Shaping a minibinder against an SRPBCC family protein

The binder covers a face of an SRPBCC family protein formed by several strands and their neighbouring loops, a surface that mixes nonpolar side chains with polar and charged ones.

Target sequence: MEFYRIVNLKSSEQDLQHELTLSNLEEFCTEIFNLNTPTETDVQIGGIWGEFTLRRNEIKGGIRFALVECPNALCWTITTGYPPNPDSIIIHLTINRKEKDEVFIEEINEFLDDIEVNLKKFLQQN

Starting binder, a helical protein of 80 residues: NLEKEFKDKLVLLYAILHSAEQEEDPEEIQQYLDDFEEIALEVAKKFGNEEIKEFPEMLKKADKESIKKVMKKIVEIVNQ

All structures and binding effects described here are computed predictions, and none is measured. Each design mutates the reference, meaning the best binder so far, and is compared with it. Residues belong to the binder unless marked as the target's.

What does H18E do on helix 1, where H18 rests against target K60 and Y82 and hydrogen-bonds to the backbone of that lysine? The predicted loss is large. Glutamate might pair with lysine, but no reliable bound arrangement emerges, so the cause is uncertain.

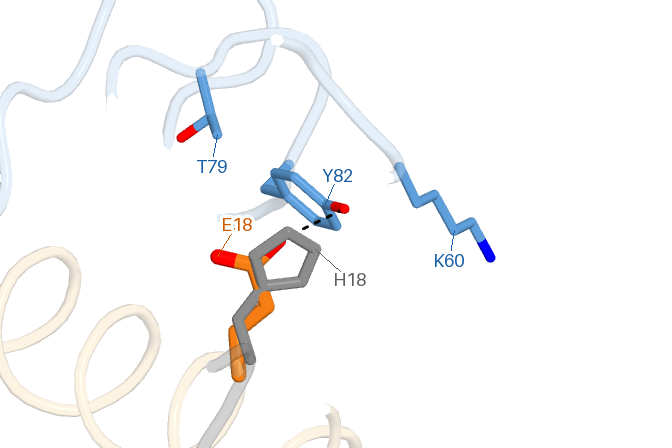
H18E beside target K60, T79 and Y82, with the old side chain gray, the new one orange and target residues blue. Only one of the repeated predictions is pictured each time, with dashes for its possible hydrogen bonds; the text counts only contacts that most of the models share.

How do L2N, E28L and Q31N fare, given that L2 and E28 have no lasting target contact and Q31 only grazes target N96? Predicted binding is stronger, and this becomes the reference. On helix 2, L28 and N31 both lie against target N96, while N2 stays uninvolved. Closer packing on that loop may help, though no single mutation can be credited.

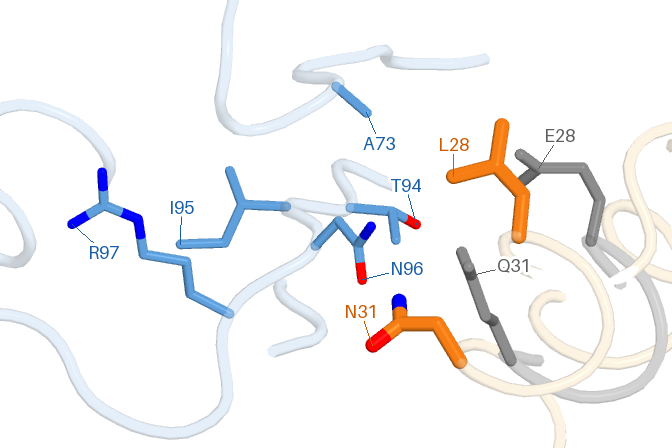
Q31N and E28L near target A73, T94 and N96.

What if Y32, which sits on helix 2 against target T94, loses its hydroxyl through Y32F? The design is a poorer predicted binder. F32 still meets target T94, but I16 leaves target H92 and L28 leaves target N96. The hydroxyl may help position the helix, since it bonds to target R64 in the starting model.

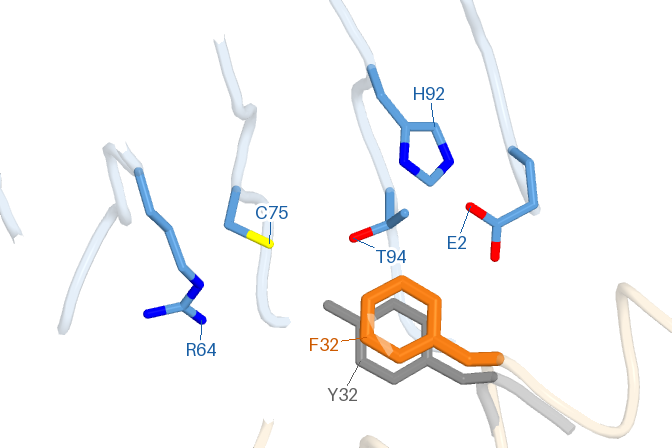
Y32F among target R64, H92 and T94.

And Y32D, which replaces the same ring on target T94 with a short acid? It is predicted to be very harmful, leaving no dependable placement of the binder. Aspartate probably cannot cover the strand surface as tyrosine does, and is costly to shield from water.

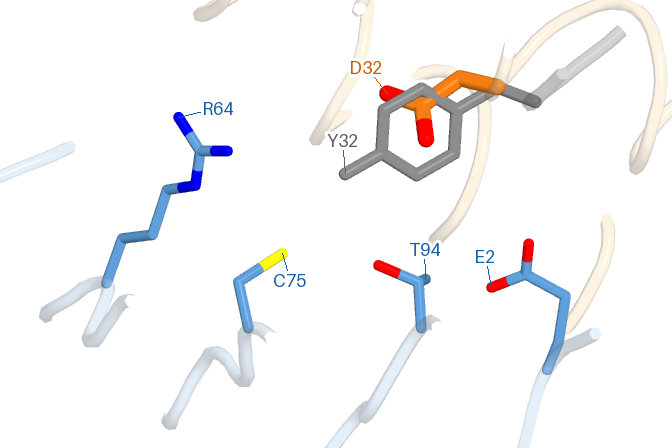
Y32D near target E2, R64 and T94.

How does H18Y, a larger ring, compare with the histidine lying on target K60 and Y82? Predicted binding is weaker. Y18 keeps the backbone hydrogen bond to target K60 but touches target I59 in place of Y82. Losing the contact with that aromatic ring may be the cost.

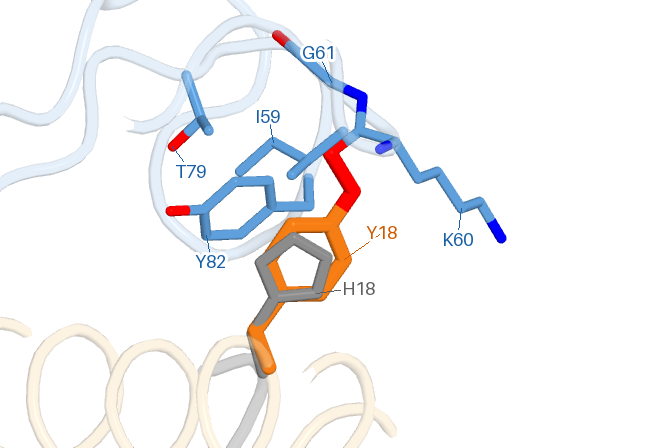
H18Y beside target I59, K60 and Y82.

What follows from V11A, I16F and Y32T, when V11 touches target P84, N85 and I90, I16 touches target E2 and H92, and Y32 covers target T94? A large predicted loss follows, and the binder's position becomes uncertain. Shrinking two interface side chains while enlarging another may spoil the fit, but their effects cannot be separated.

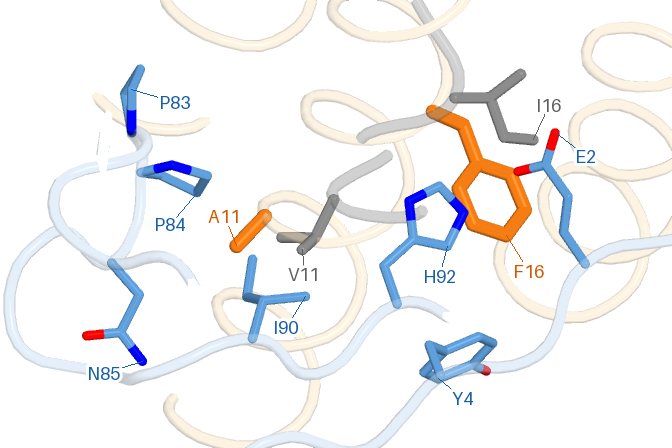
V11A and I16F near target E2, P84, I90 and H92.

D35 on helix 2 sits close to the like charge of target E2, while hydrogen-bonding to the backbone of target M1 and forming a salt bridge with target K98. What does D35A do? Predicted binding is far weaker, with no trustworthy complex to inspect. The polar bonds that alanine cannot make apparently outweigh any repulsion it relieves.

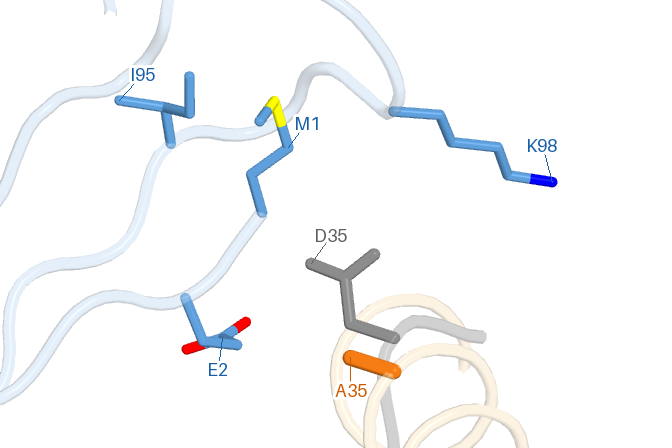
D35A beside target M1, E2 and K98.

What happens with V11T, which puts a hydroxyl in place of a methyl on a helix 1 residue touching target P84, N85 and I90? It is predicted to be helpful and joins the reference. T11 stays on target I90 and hydrogen-bonds to target N85, as D8 now does too. K7 and L10 meet target P84, while Y14 leaves it. Threonine likely suits a spot where nonpolar strand meets polar loop.

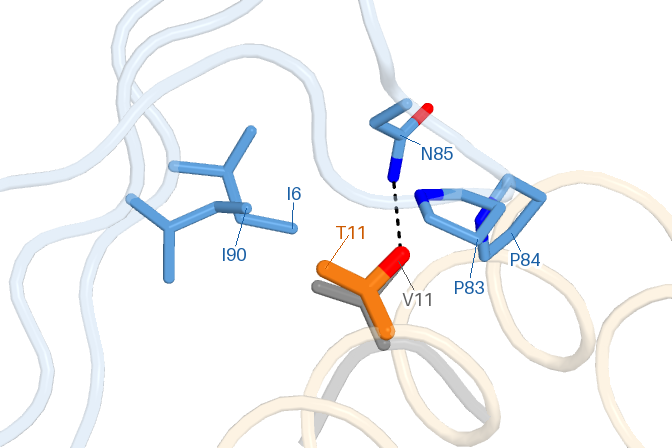
V11T among target P84, N85 and I90.

Q22, further along helix 1, leans on target I59. How does Q22I fare? The result is a better predicted binder and the new reference. I22 keeps that contact, and a nonpolar partner plausibly suits it. Distant contacts change too, which blurs the explanation: D8 bonds to target S88 and K9 to target Y4, while T11 loses its bond to target N85.

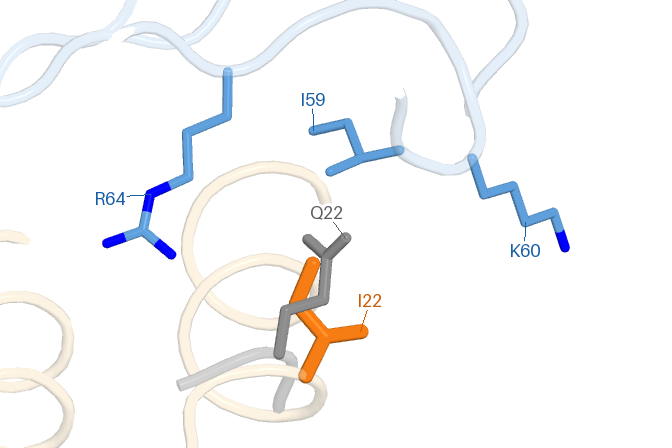
Q22I near target I59, K60 and R64.

What do A15H, L28A and Y32I do, where A15 lies on target Y82 and I90, L28 brushes target R64 and A73, and Y32 covers target H92 and T94? Together they bring a large predicted loss, and the binder shifts. H15 adds contact with target H92, but A28 has no steady partner and I32 only skims target T94. Crowding at 15 or lost coverage at 32 could be responsible.

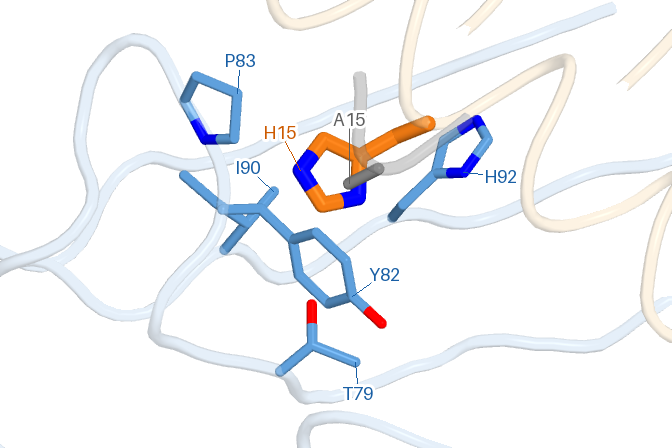
A15H among target Y82, I90 and H92.

V78 on helix 4 rests on target P84. What is the effect of the slightly larger side chain in V78L? The design is a much poorer predicted binder. L78 reaches target P83 as well, but the binder moves and D8 loses its hold on target I6, N85 and S88. The extra bulk may push helix 1 out of place.

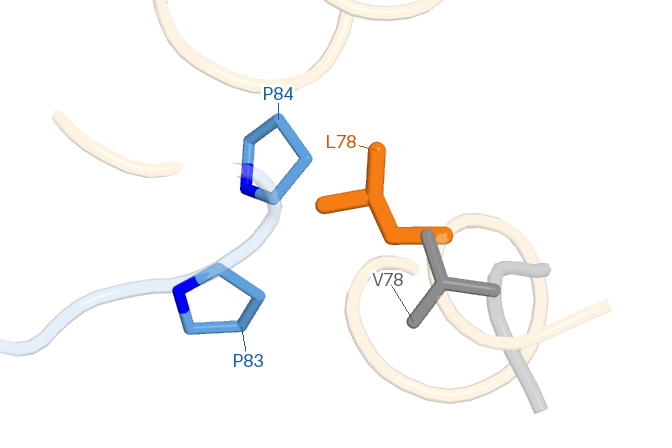
V78L beside target P83 and P84.

How about L12Y, L28I and Y32Q, with L12 on target Y4 and I90, L28 grazing target R64 and A73, and Y32 on target H92 and T94? Predicted binding is much weaker. In a shifted complex, Y12 bonds to the backbone of target E2 and I28 meets target A73 and N96, but Q32 makes only glancing contact. The new contacts seem not to repay the lost ring and the hydrogen bonds lost by D8 and K9.

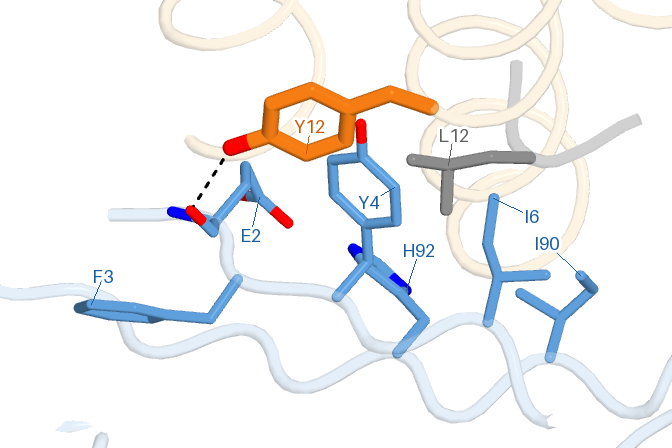
L12Y near target E2, Y4 and I90.

What if the valine on target P84 becomes smaller and polar, through V78S? This is predicted to be harmless, with no clear gain, so the reference keeps V78. S78 still touches the proline, suggesting that the position tolerates a smaller side chain more readily than a larger one.

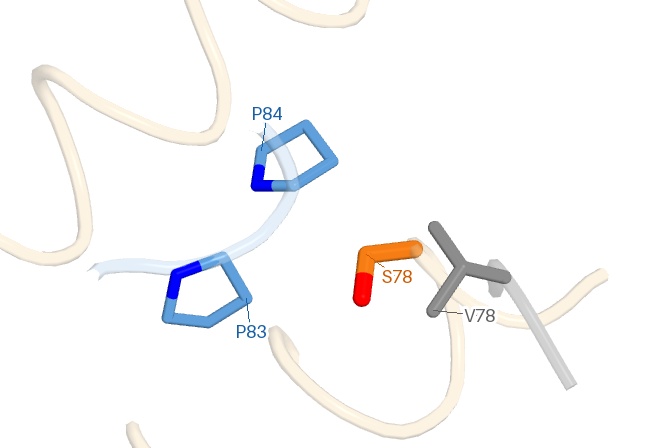
V78S beside target P83 and P84.

What comes of I22V, E27L and Y32H, when I22 touches target I59, E27 hydrogen-bonds to target N96, and Y32 covers target H92 and T94? The combination is predicted to be very harmful, and the binder is displaced. V22 keeps its partner, L27 has none, and H32 retains target T94 but not H92. The lost hydrogen bond and the smaller ring may both contribute.

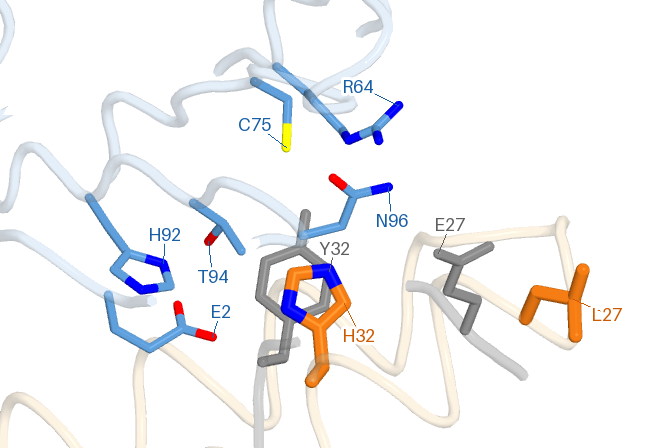
Y32H and E27L near target H92, T94 and N96.

How do H18E, I22Q and K46E fare? Here H18 touches target K60 and hydrogen-bonds to target Y82, I22 lies on target I59, and K46 has no steady target contact. They give a predicted gain, and all enter the reference. E18 forms a salt bridge with target K60 and stays against target Y82, Q22 touches target I59, and E46 remains uninvolved. The charge pair may help, but H18E alone, also alongside Q22, brought a large predicted loss earlier. Any benefit therefore seems to depend on K46E or the other mutations gathered since.

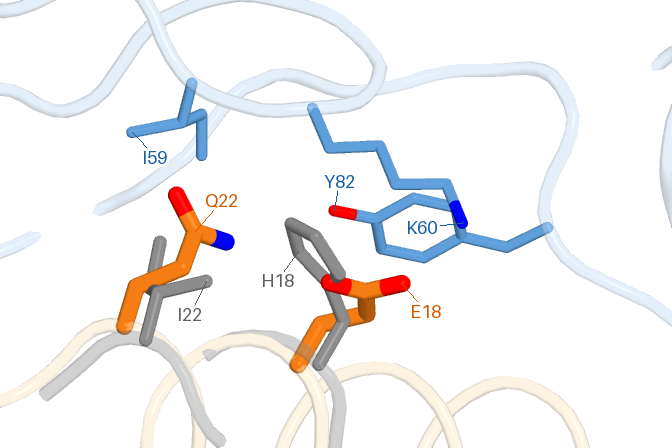
H18E and I22Q beside target I59, K60 and Y82.

What do L10F, E27D and V78L do, given that L10 and V78 both rest on target P84 and E27 grazes target N96? Predicted binding is weaker. F10 and L78 keep the proline contact, but D27 has no steady partner, V75 leaves target P83, and E38 nears the like charge of target E2. Crowding at the prolines would fit the earlier V78L result, though it is not isolated here.

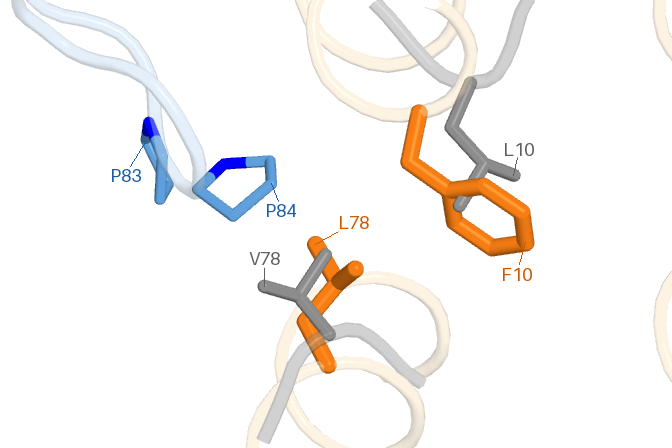
V78L and L10F around target P83 and P84.

Consider L10M, T11I and L12K, where L10 touches target P84, T11 bonds to target N85 and touches target I90, and L12 lies on target Y4 and H92. How does this design compare? It is a far poorer predicted binder, with no credible bound geometry. Removing the hydroxyl at 11 and putting a charge against the target's rings are both plausible causes.

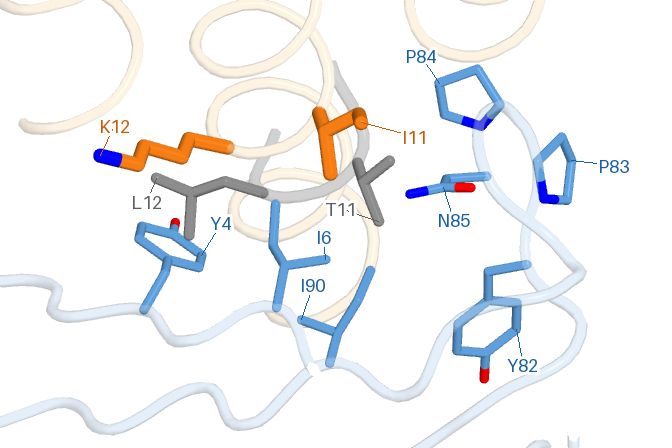
T11I and L12K near target Y4, N85 and I90.

What about T11V, L12R and L28H, with T11 bonded to target N85, L12 on target Y4 and H92, and L28 against target N96? The predicted loss is large. R12 forms a salt bridge with target E2 but leaves target H92, V11 packs without the hydrogen bond, and H28 merely brushes target R64 and A73. The new charge pair apparently cannot offset what is given up.

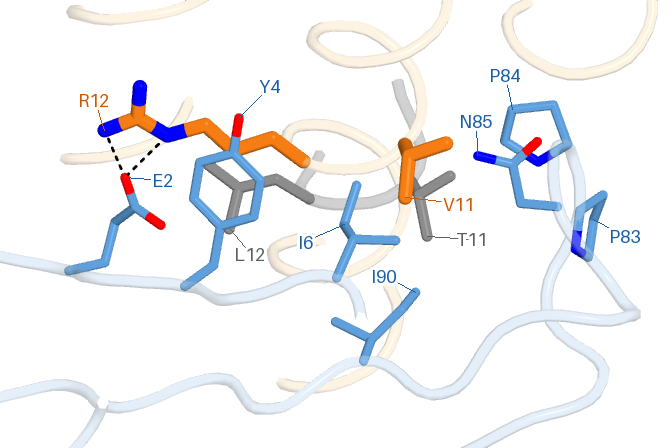
T11V and L12R near target E2, Y4 and N85.

The best design overall is the reference made by H18E, I22Q and K46E. It differs from the start by L2N, V11T, H18E, E28L, Q31N and K46E, with position 22 back to glutamine. Its interface is confidently modelled, and its predicted binding is far stronger than the start's.

Final binder: NNEKEFKDKLTLLYAILESAEQEEDPELIQNYLDDFEEIALEVAKEFGNEEIKEFPEMLKKADKESIKKVMKKIVEIVNQ

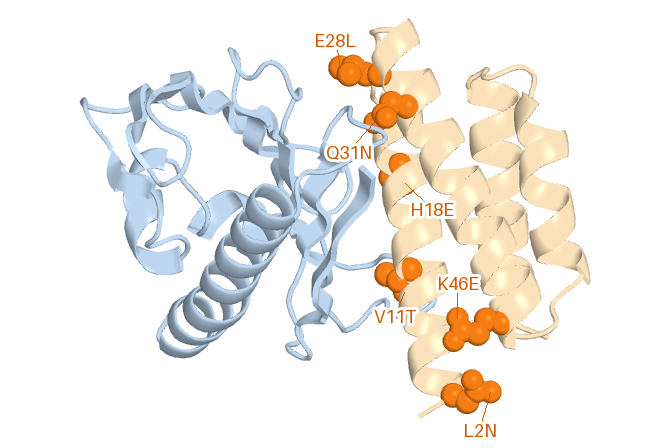
The final complex, with the target pale blue, the binder pale orange and side chains that differ from the start as orange spheres.

On helix 1, the predictions favor threonine at 11, able to touch target I90 and bond to target N85, supported by D8. They favor keeping L12 on target Y4 and H92, with A15 and I16 alongside, although these were changed only in combinations. Glutamate at 18 can pair with target K60, but is favored only in the later sequence context. Against target I59, position 22 accepts glutamine or isoleucine, with isoleucine ahead in the direct comparison.

On helix 2, they favor tyrosine at 32, covering target T94 and able to bond to target R64, and aspartate at 35, bonded to the backbone of target M1. L28 and N31 are jointly favored against target N96. On helix 4, a small side chain at 78, valine or serine, suits target P84.

The predictions argue against replacing Y32 or D35 and against adding bulk at 78, and more tentatively against bulk at 15 or a positive charge at 12. A new contact is not enough on this target if existing packing and hydrogen bonds are lost along the way.